Our target was a DUF6916 family protein from Roseateles; the stretch we used may be one domain of it. The sequence was this: MEPSYPQHQTFAPLLGERFELQYAGGETLSAELIEARPLGKAWLEGGRAPFSLLFKGPSAPALPQQIFRLAHPALQALDVFLVPVEAHADGVRYEAVFN

The site was a patch drawn from several parts of the fold. Two helices supplied H8, Q9 and A12, loops supplied P13 and L15, and strands supplied G16 and the run E32, I34, E35, A36, R37 and P38. So it offered small greasy surfaces beside a few charges, with acids at E32 and E35 and a base at R37.

The binder was a nanobody of 126 residues, numbered straight along the chain. It started as: QVQLVESGGGLVQAGDSLRLSCAASGRTSDIYVYAWFRQAPGKEREFVAAISLVKGSTYYADSVRGRFTISKDNAKNTVNLRMNSLKSEDTAIYYCAASDAARPPDRPDEKDYDYWGQGTQVTVSS

Structure prediction before any mutation:
Amino acid sequence: MEPSYPQHQTFAPLLGERFELQYAGGETLSAELIEARPLGKAWLEGGRAPFSLLFKGPSAPALPQQIFRLAHPALQALDVFLVPVEAHADGVRYEAVFN
Amino acid sequence: QVQLVESGGGLVQAGDSLRLSCAASGRTSDIYVYAWFRQAPGKEREFVAAISLVKGSTYYADSVRGRFTISKDNAKNTVNLRMNSLKSEDTAIYYCAASDAARPPDRPDEKDYDYWGQGTQVTVSS
């Protein structure tokens, strides 16, 4: 099995599970994966199709867009750029886009 | 690339039961959420029920909770809606819908569904 990067199908079984998002200074934020959505077809045949992930973090702190180290026991750690896209009473939504 | 075909509609009496089926074909391995919507004459289409295949969880509109049951038959690749204790207000065209986004089933907005069937008529006479 090649050590390929995830597709949205990789994340689908992890819907509703909590991820640790490590950021500046080794701090961590716990966030729930609430959506994995395909965004279209791969640019190149055999390549990765684009998709997005949506995470729900706590309402405070609300973190700025930055690279987080994403960790979950079922996955190898990976660095992802997360953007806060909505703030709700029950938490801040962060989006990652994989191209 | 996903096609949905509803069946099982018809004319029934109030208090009867009816079972709708939605046959899915094409690239159905990419589908994570199925739902039923309905549209009564002169009204906007409204959410009825959904099932997320990620964990098998279900979600129902308040007007049908306790009377309707959504389920997935993996062997036949169909999504079923068992409707008990039917009322005249359940009269509508029933539509099967599907989404390839992995998410919980509590998404009653039509915009969250990418594929739609042509509908099957259910008429409940008093």

Three of its loops met the target. In CDR1, Y32 packed on the target's A12. In CDR2, V54 packed on L15, and the side chain of K55 hydrogen-bonded to the backbone of L15. CDR3 did the most: D100 packed on P38, A101 on R37, A102 on A12 and P104 on L15. A102 also paired backbone to backbone with A36, while R103 and R107 both formed salt bridges with E35. Nothing here was tested at the bench: the structures, and every effect on binding, are a model's predictions.

The first candidate carried two edits, Y to R at position 32 and A to L at position 102. For this binder, the pair was predicted to hinder binding, so the incumbent stayed. In the incumbent, both residues packed on the target's A12. The model could not place either replacement with confidence. R32 gave up an aromatic ring and L102 was bulkier than alanine, so a poorer fit around A12 seems likely, though the two effects can't be separated.

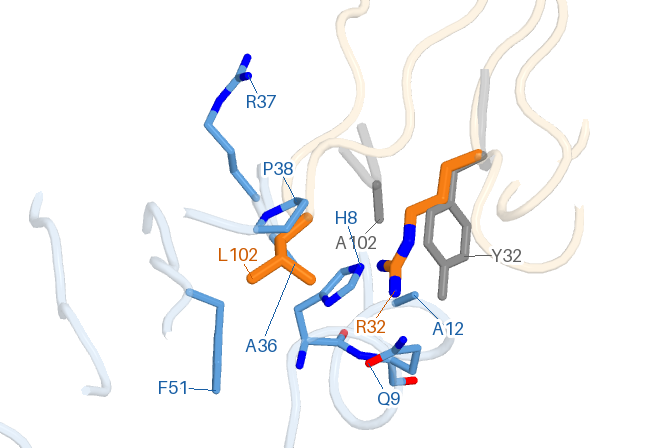
Close-up of Y32R and A102L laid onto the earlier design's pose, old side chains gray, new ones orange, and target residues including H8, A12 and A36 blue. The close-ups each come from a single predicted structure, whose polar contacts are dashed; the text counts only contacts that most of the models share.

The next candidate had one edit, A to F at position 101 in CDR3. Per the model, it probably lowered affinity for the target, and the incumbent stayed. A101 had packed on the target's R37; F101 had no reliable position. Phenylalanine is far larger than alanine, so crowding is a reasonable inference.

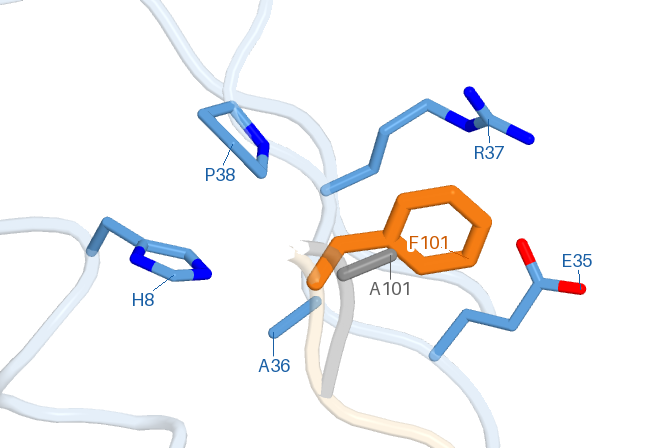
Close-up of A101F with target residues H8, E35, A36, R37 and P38.

Then came D to Y at position 114, near the end of CDR3. Of the two, the incumbent and the D114Y variant, the better predicted binder was the incumbent. D114 had no lasting contact with the target, and the model was unsure where Y114 would go. The contacts don't explain this loss.

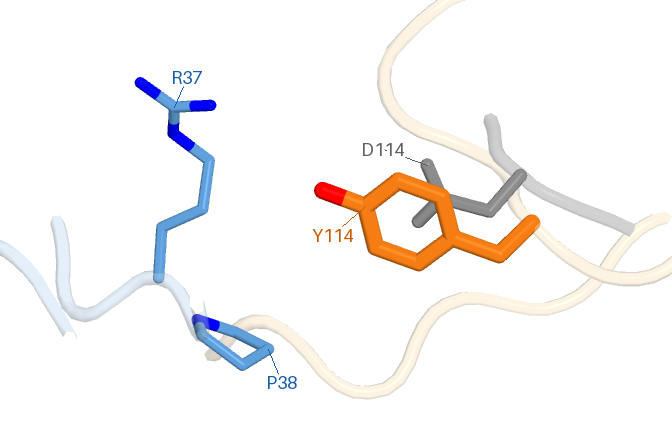
Close-up of D114Y with target residues R37 and P38.

The following candidate edited both arginines of CDR3, R to L at position 103 and R to G at position 107. For this binder, the pair was predicted to hinder binding, and it was not kept. Both arginines had bridged to the target's E35, and R103 also packed on it, despite sitting near the like-charged R37. Neither new residue was placed with confidence. Leucine and glycine carry no charge, so losing the partners of E35 probably hurt.

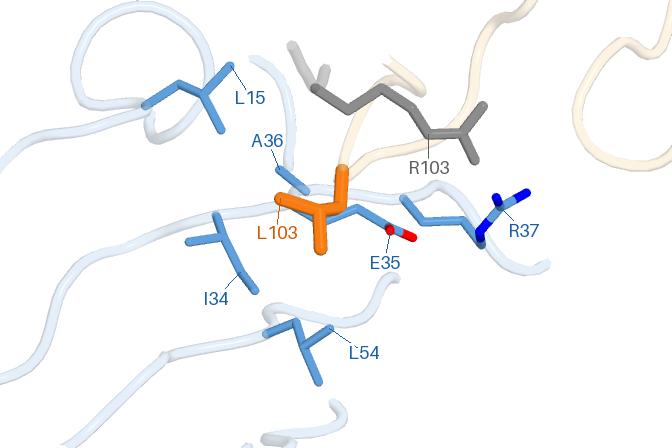
Close-up of R103L laid onto the earlier design's pose, with target residues including L15, I34, E35 and R37.

Next was a single edit, P to R at position 104, also in CDR3. Per the model, it probably boosted affinity for the target, and R104 was carried forward in the new incumbent. Curiously, P104 had packed on the target's L15, whereas R104 made only light contact with L15 and I34. The contacts alone don't account for the gain.

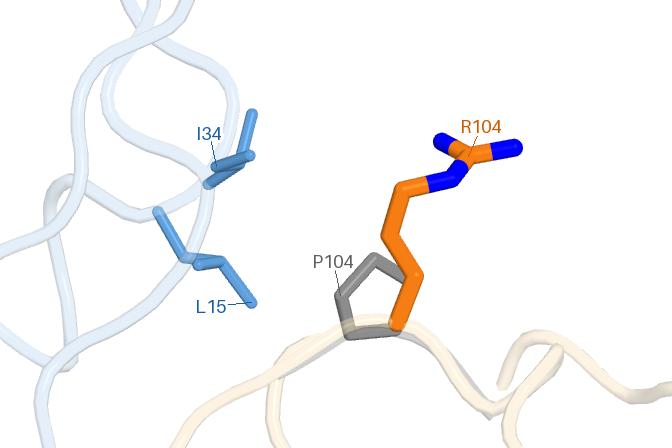
Close-up of P104R with target residues L15 and I34.

On that background, a candidate combined V to I at position 54 with A to R at position 101. Of the two, the incumbent and this double variant, the better predicted binder was the incumbent, by a wide margin. V54 had packed on L15 and A101 on R37, and neither replacement had a dependable pose. R101 would have brought a large, positive side chain to a spot beside the target's own arginine, so crowding and repulsion are plausible. The share due to I54 is unknown.

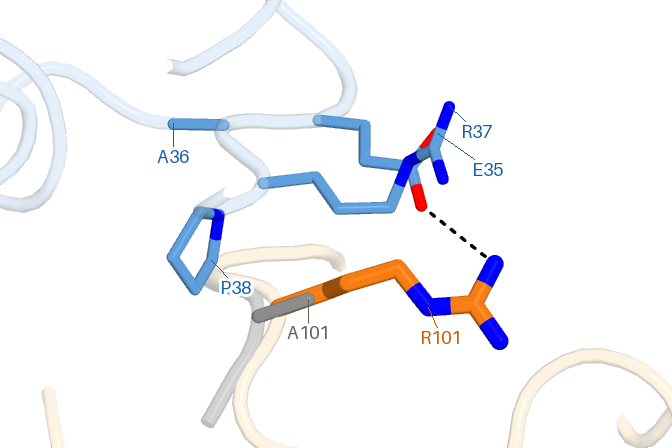
Close-up of A101R with target residues E35, A36, R37 and P38.

Another pair followed, D to S at position 100 and A to D at position 102. For this binder, the pair was predicted to hinder binding badly, and the incumbent held. D100 had packed on P38, while A102 had packed on A12 and paired with the backbone of A36. The model trusted no position for S100 or D102. Aspartate, like the leucine tried earlier at 102, is larger than alanine, which may not suit the close packing there.

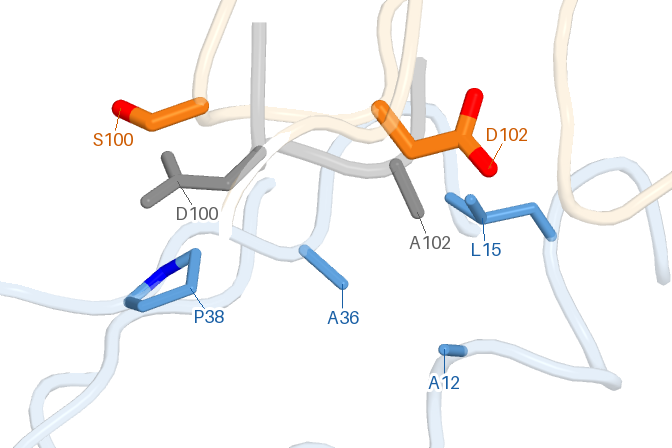
Close-up of D100S and A102D with target residues A12, L15, A36 and P38.

The two arginines came up again, this time as R to Y at position 103 and R to T at position 107. Per the model, the pair probably lowered affinity for the target, and it was dropped. As before, the edits removed both positive charges facing E35, and the new side chains could not be located securely. Tyrosine and threonine are polar but neutral, so they could not replace the salt bridges.

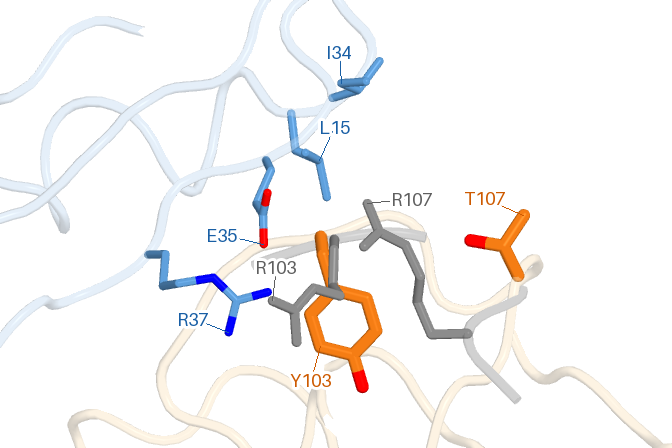
Close-up of R103Y and R107T with target residues L15, I34, E35 and R37.

A to F at position 101 then returned, now alongside R104. Of the two, the incumbent and the A101F variant, the better predicted binder was the incumbent, and by a large margin. A101 still packed on R37, and F101 again had no settled pose. With this edit alone in both backgrounds, the loss belongs to F101 itself, and its bulk remains the likeliest reason.

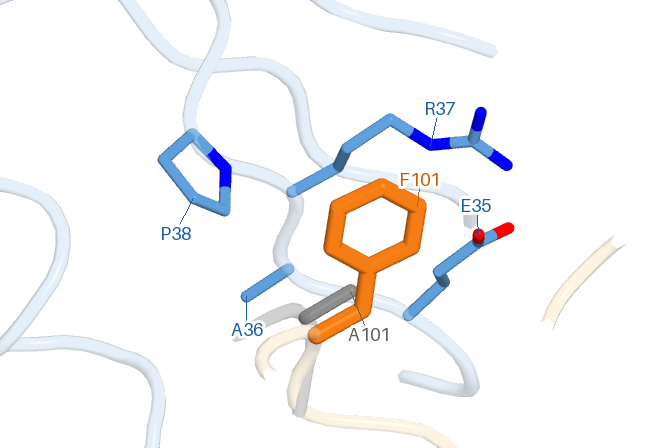
Close-up of A101F with target residues E35, A36, R37 and P38.

The next candidate joined Y to N at position 32 and R to V at position 107. For this binder, the pair was predicted to hinder binding severely, so neither edit was kept. Y32 had packed on A12 and R107 had bridged to E35; the model had no firm placement for N32 or V107. One edit removed an aromatic ring and the other a charge, and either loss could have contributed.

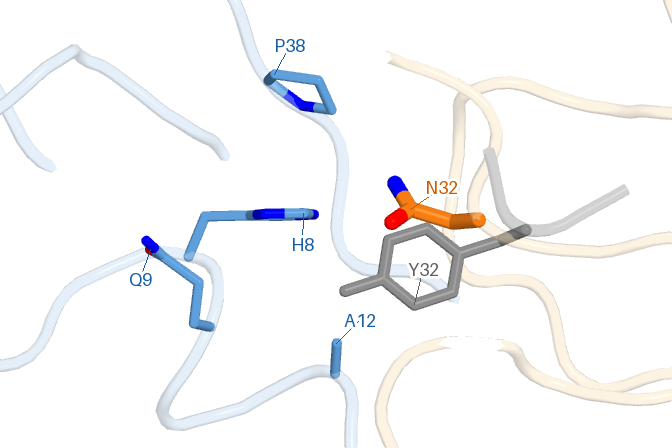
Close-up of Y32N with target residues H8, Q9, A12 and P38.

After that came D to E at position 100 and R to Y at position 104. Per the model, the pair probably boosted affinity for the target, and both E100 and Y104 went forward. E100 kept the acid and still packed on P38. Y104 packed on L15 and hydrogen-bonded to E32, where R104 had made only slight contact. R103 lost its salt bridge with E35 along the way. Tyrosine's mix of ring and polar group may suit this spot, but the two edits were never separated.

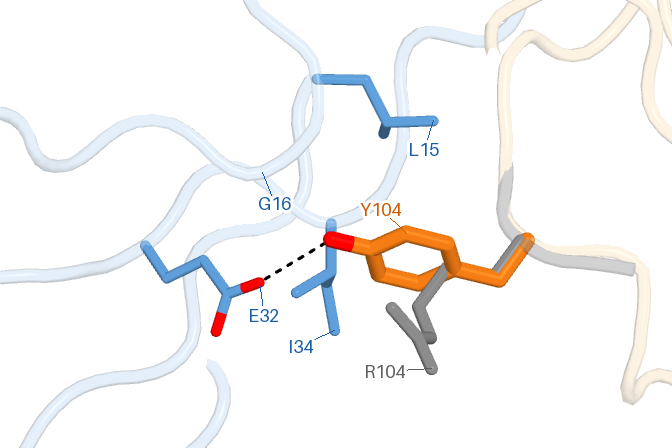
Close-up of R104Y with target residues L15, G16, E32 and I34.

V to L at position 54 and R to K at position 107 formed the next candidate. Of the two, the incumbent and this variant, the better predicted binder was the incumbent. L54 packed on A12 as well as L15, yet K107 had no lasting contact in place of arginine's salt bridge with E35, and Y104 no longer packed on L15. Lysine kept the positive charge, so charge alone was apparently not enough at 107.

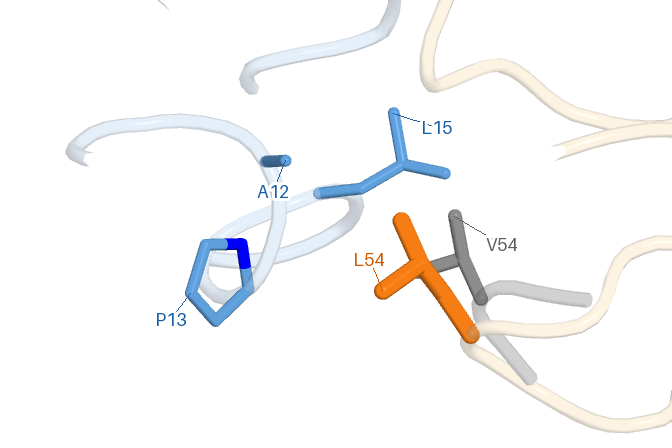
Close-up of V54L with target residues A12, P13 and L15.

D to Y at position 114 was then tried again, on the newer incumbent. For this binder, it was predicted to hinder binding, and the incumbent remained. Y114 only grazed R37 and P38. R103 regained its salt bridge with E35, but Y104 lost its packing on L15. That lost packing may have mattered more, though this is a tentative reading.

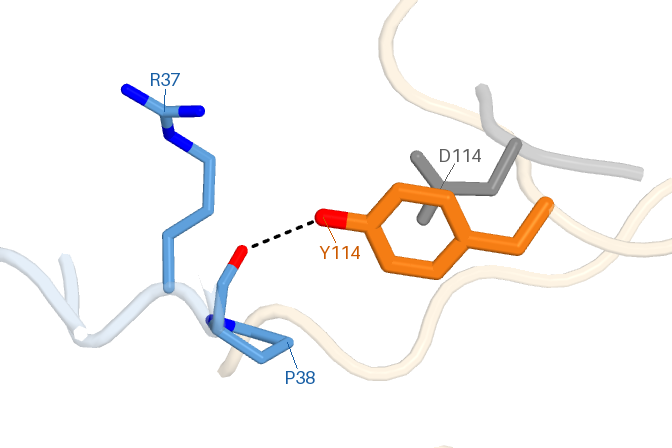
Close-up of D114Y with target residues R37 and P38.

The next candidate paired D to H at position 30 in CDR1 with K to M at position 55 in CDR2. Per the model, the pair probably lowered affinity for the target by a large amount, and it was set aside. Local contacts looked improved: H30 hydrogen-bonded to Q9, where D30 had made slight contact, and M55 packed on L15, which K55 had only brushed. But the whole pose shifted and Y104 came off L15. The gains evidently did not compensate, and the cause can't be pinned on either edit.

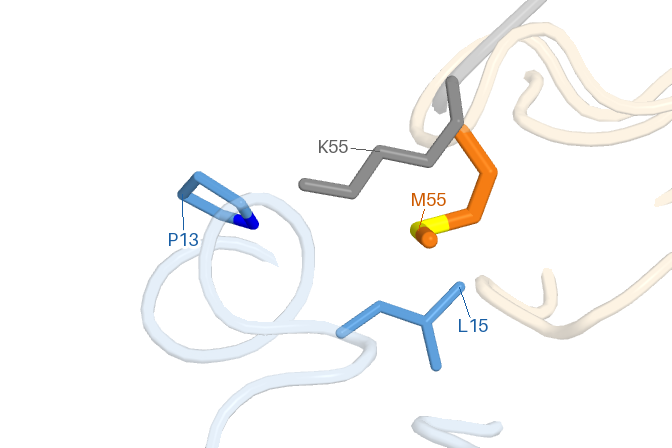
Close-up of K55M with target residues P13 and L15.

Then came K to L at position 55 with A to N at position 101. Of the two, the incumbent and this variant, the better predicted binder was the variant, so L55 and N101 were carried forward. L55 packed on L15, greasy against greasy. N101 kept the packing on E35 and R37 and added a hydrogen bond to E35. Y32 now also packed on H8, and V54 on P13, while E100 and Y104 lost their packing on P38 and L15. On balance the new contacts probably outweighed the lost ones.

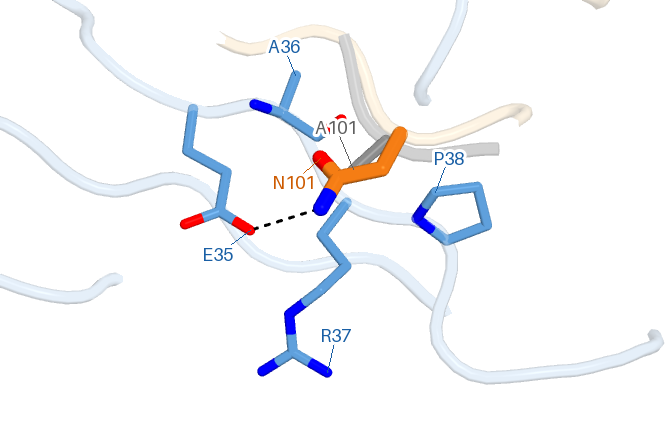
Close-up of A101N with target residues E35, A36, R37 and P38.

Against that incumbent, a candidate made V to I at position 54 and E to S at position 100. For this binder, the pair was predicted to hinder binding greatly, and it was rejected. V54 had packed on P13 and L15, while E100 had only lightly touched H8, A36 and P38. Neither new residue was placed reliably. Serine is shorter and uncharged, which may matter at 100, but I54 could share the blame.

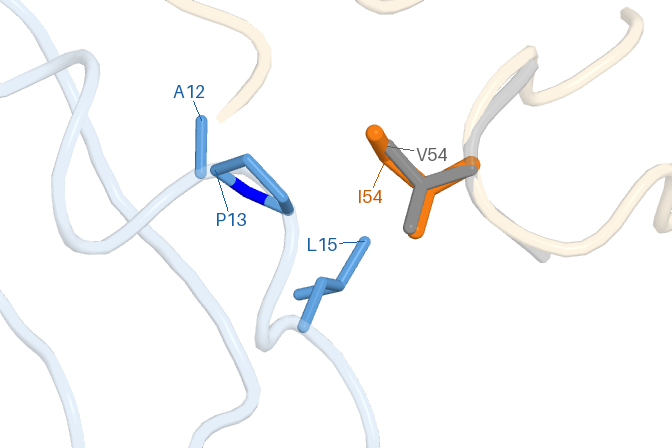
Close-up of V54I laid onto the earlier design's pose, with target residues A12, P13 and L15.

One more candidate carried Y to N at position 32 and N to L at position 101. Per the model, the pair probably lowered affinity for the target by a large amount, and the incumbent stood. Y32 had packed on H8 and A12, and N101 had packed on E35 and R37 with a hydrogen bond to E35. The model had no trustworthy pose for either replacement. Losing the ring at 32 and the polar group at 101 would both be expected to cost something.

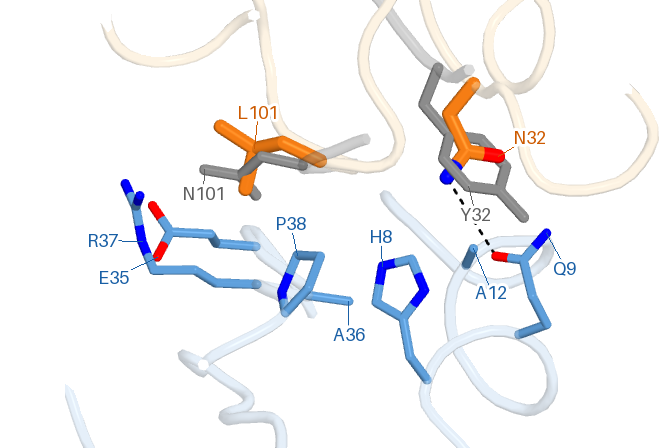
Close-up of Y32N and N101L with target residues including H8, A12, E35 and R37.

That left the incumbent with L55, E100, N101 and Y104 as the best design overall, predicted to bind far better than the start, through an interface the model placed with confidence: QVQLVESGGGLVQAGDSLRLSCAASGRTSDIYVYAWFRQAPGKEREFVAAISLVLGSTYYADSVRGRFTISKDNAKNTVNLRMNSLKSEDTAIYYCAASENARYPDRPDEKDYDYWGQGTQVTVSS

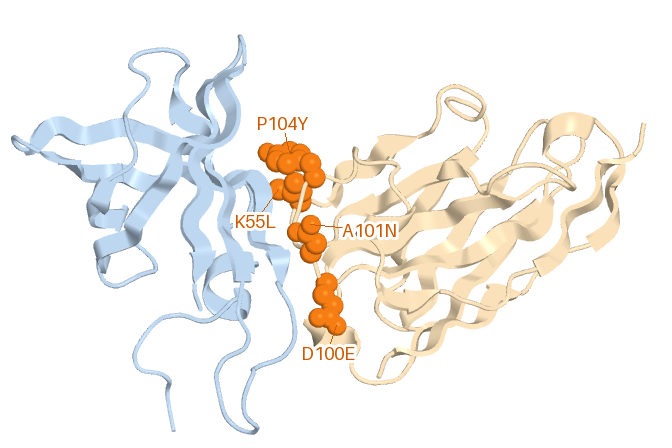
The whole final complex, target pale blue and binder pale orange, with the side chains that differ from the start shown as orange spheres.

So what did this target want, as far as the predictions go? They favored an aromatic at 32 against H8 and A12, with valine kept at 54 against P13 and L15. At 55, leucine came through in a winning pair, while methionine failed beside another edit, so a greasy residue there is promising but unproven. In CDR3, they favored an acid at 100, small alanine at 102, and arginine at both 103 and 107 to face E35. Most of those positions were only edited in pairs, so the individual lessons stay provisional.

The firmer lessons came from single edits. Phenylalanine at 101 lost twice, whereas asparagine, compact and polar, was in a winning pair. Tyrosine at 114 also lost twice. At 104, arginine beat proline on its own, and tyrosine then did better still, with help from E100 not ruled out. What the predictions advised against was bulk at 101 and 102, and neutral residues in place of the arginines that answer E35.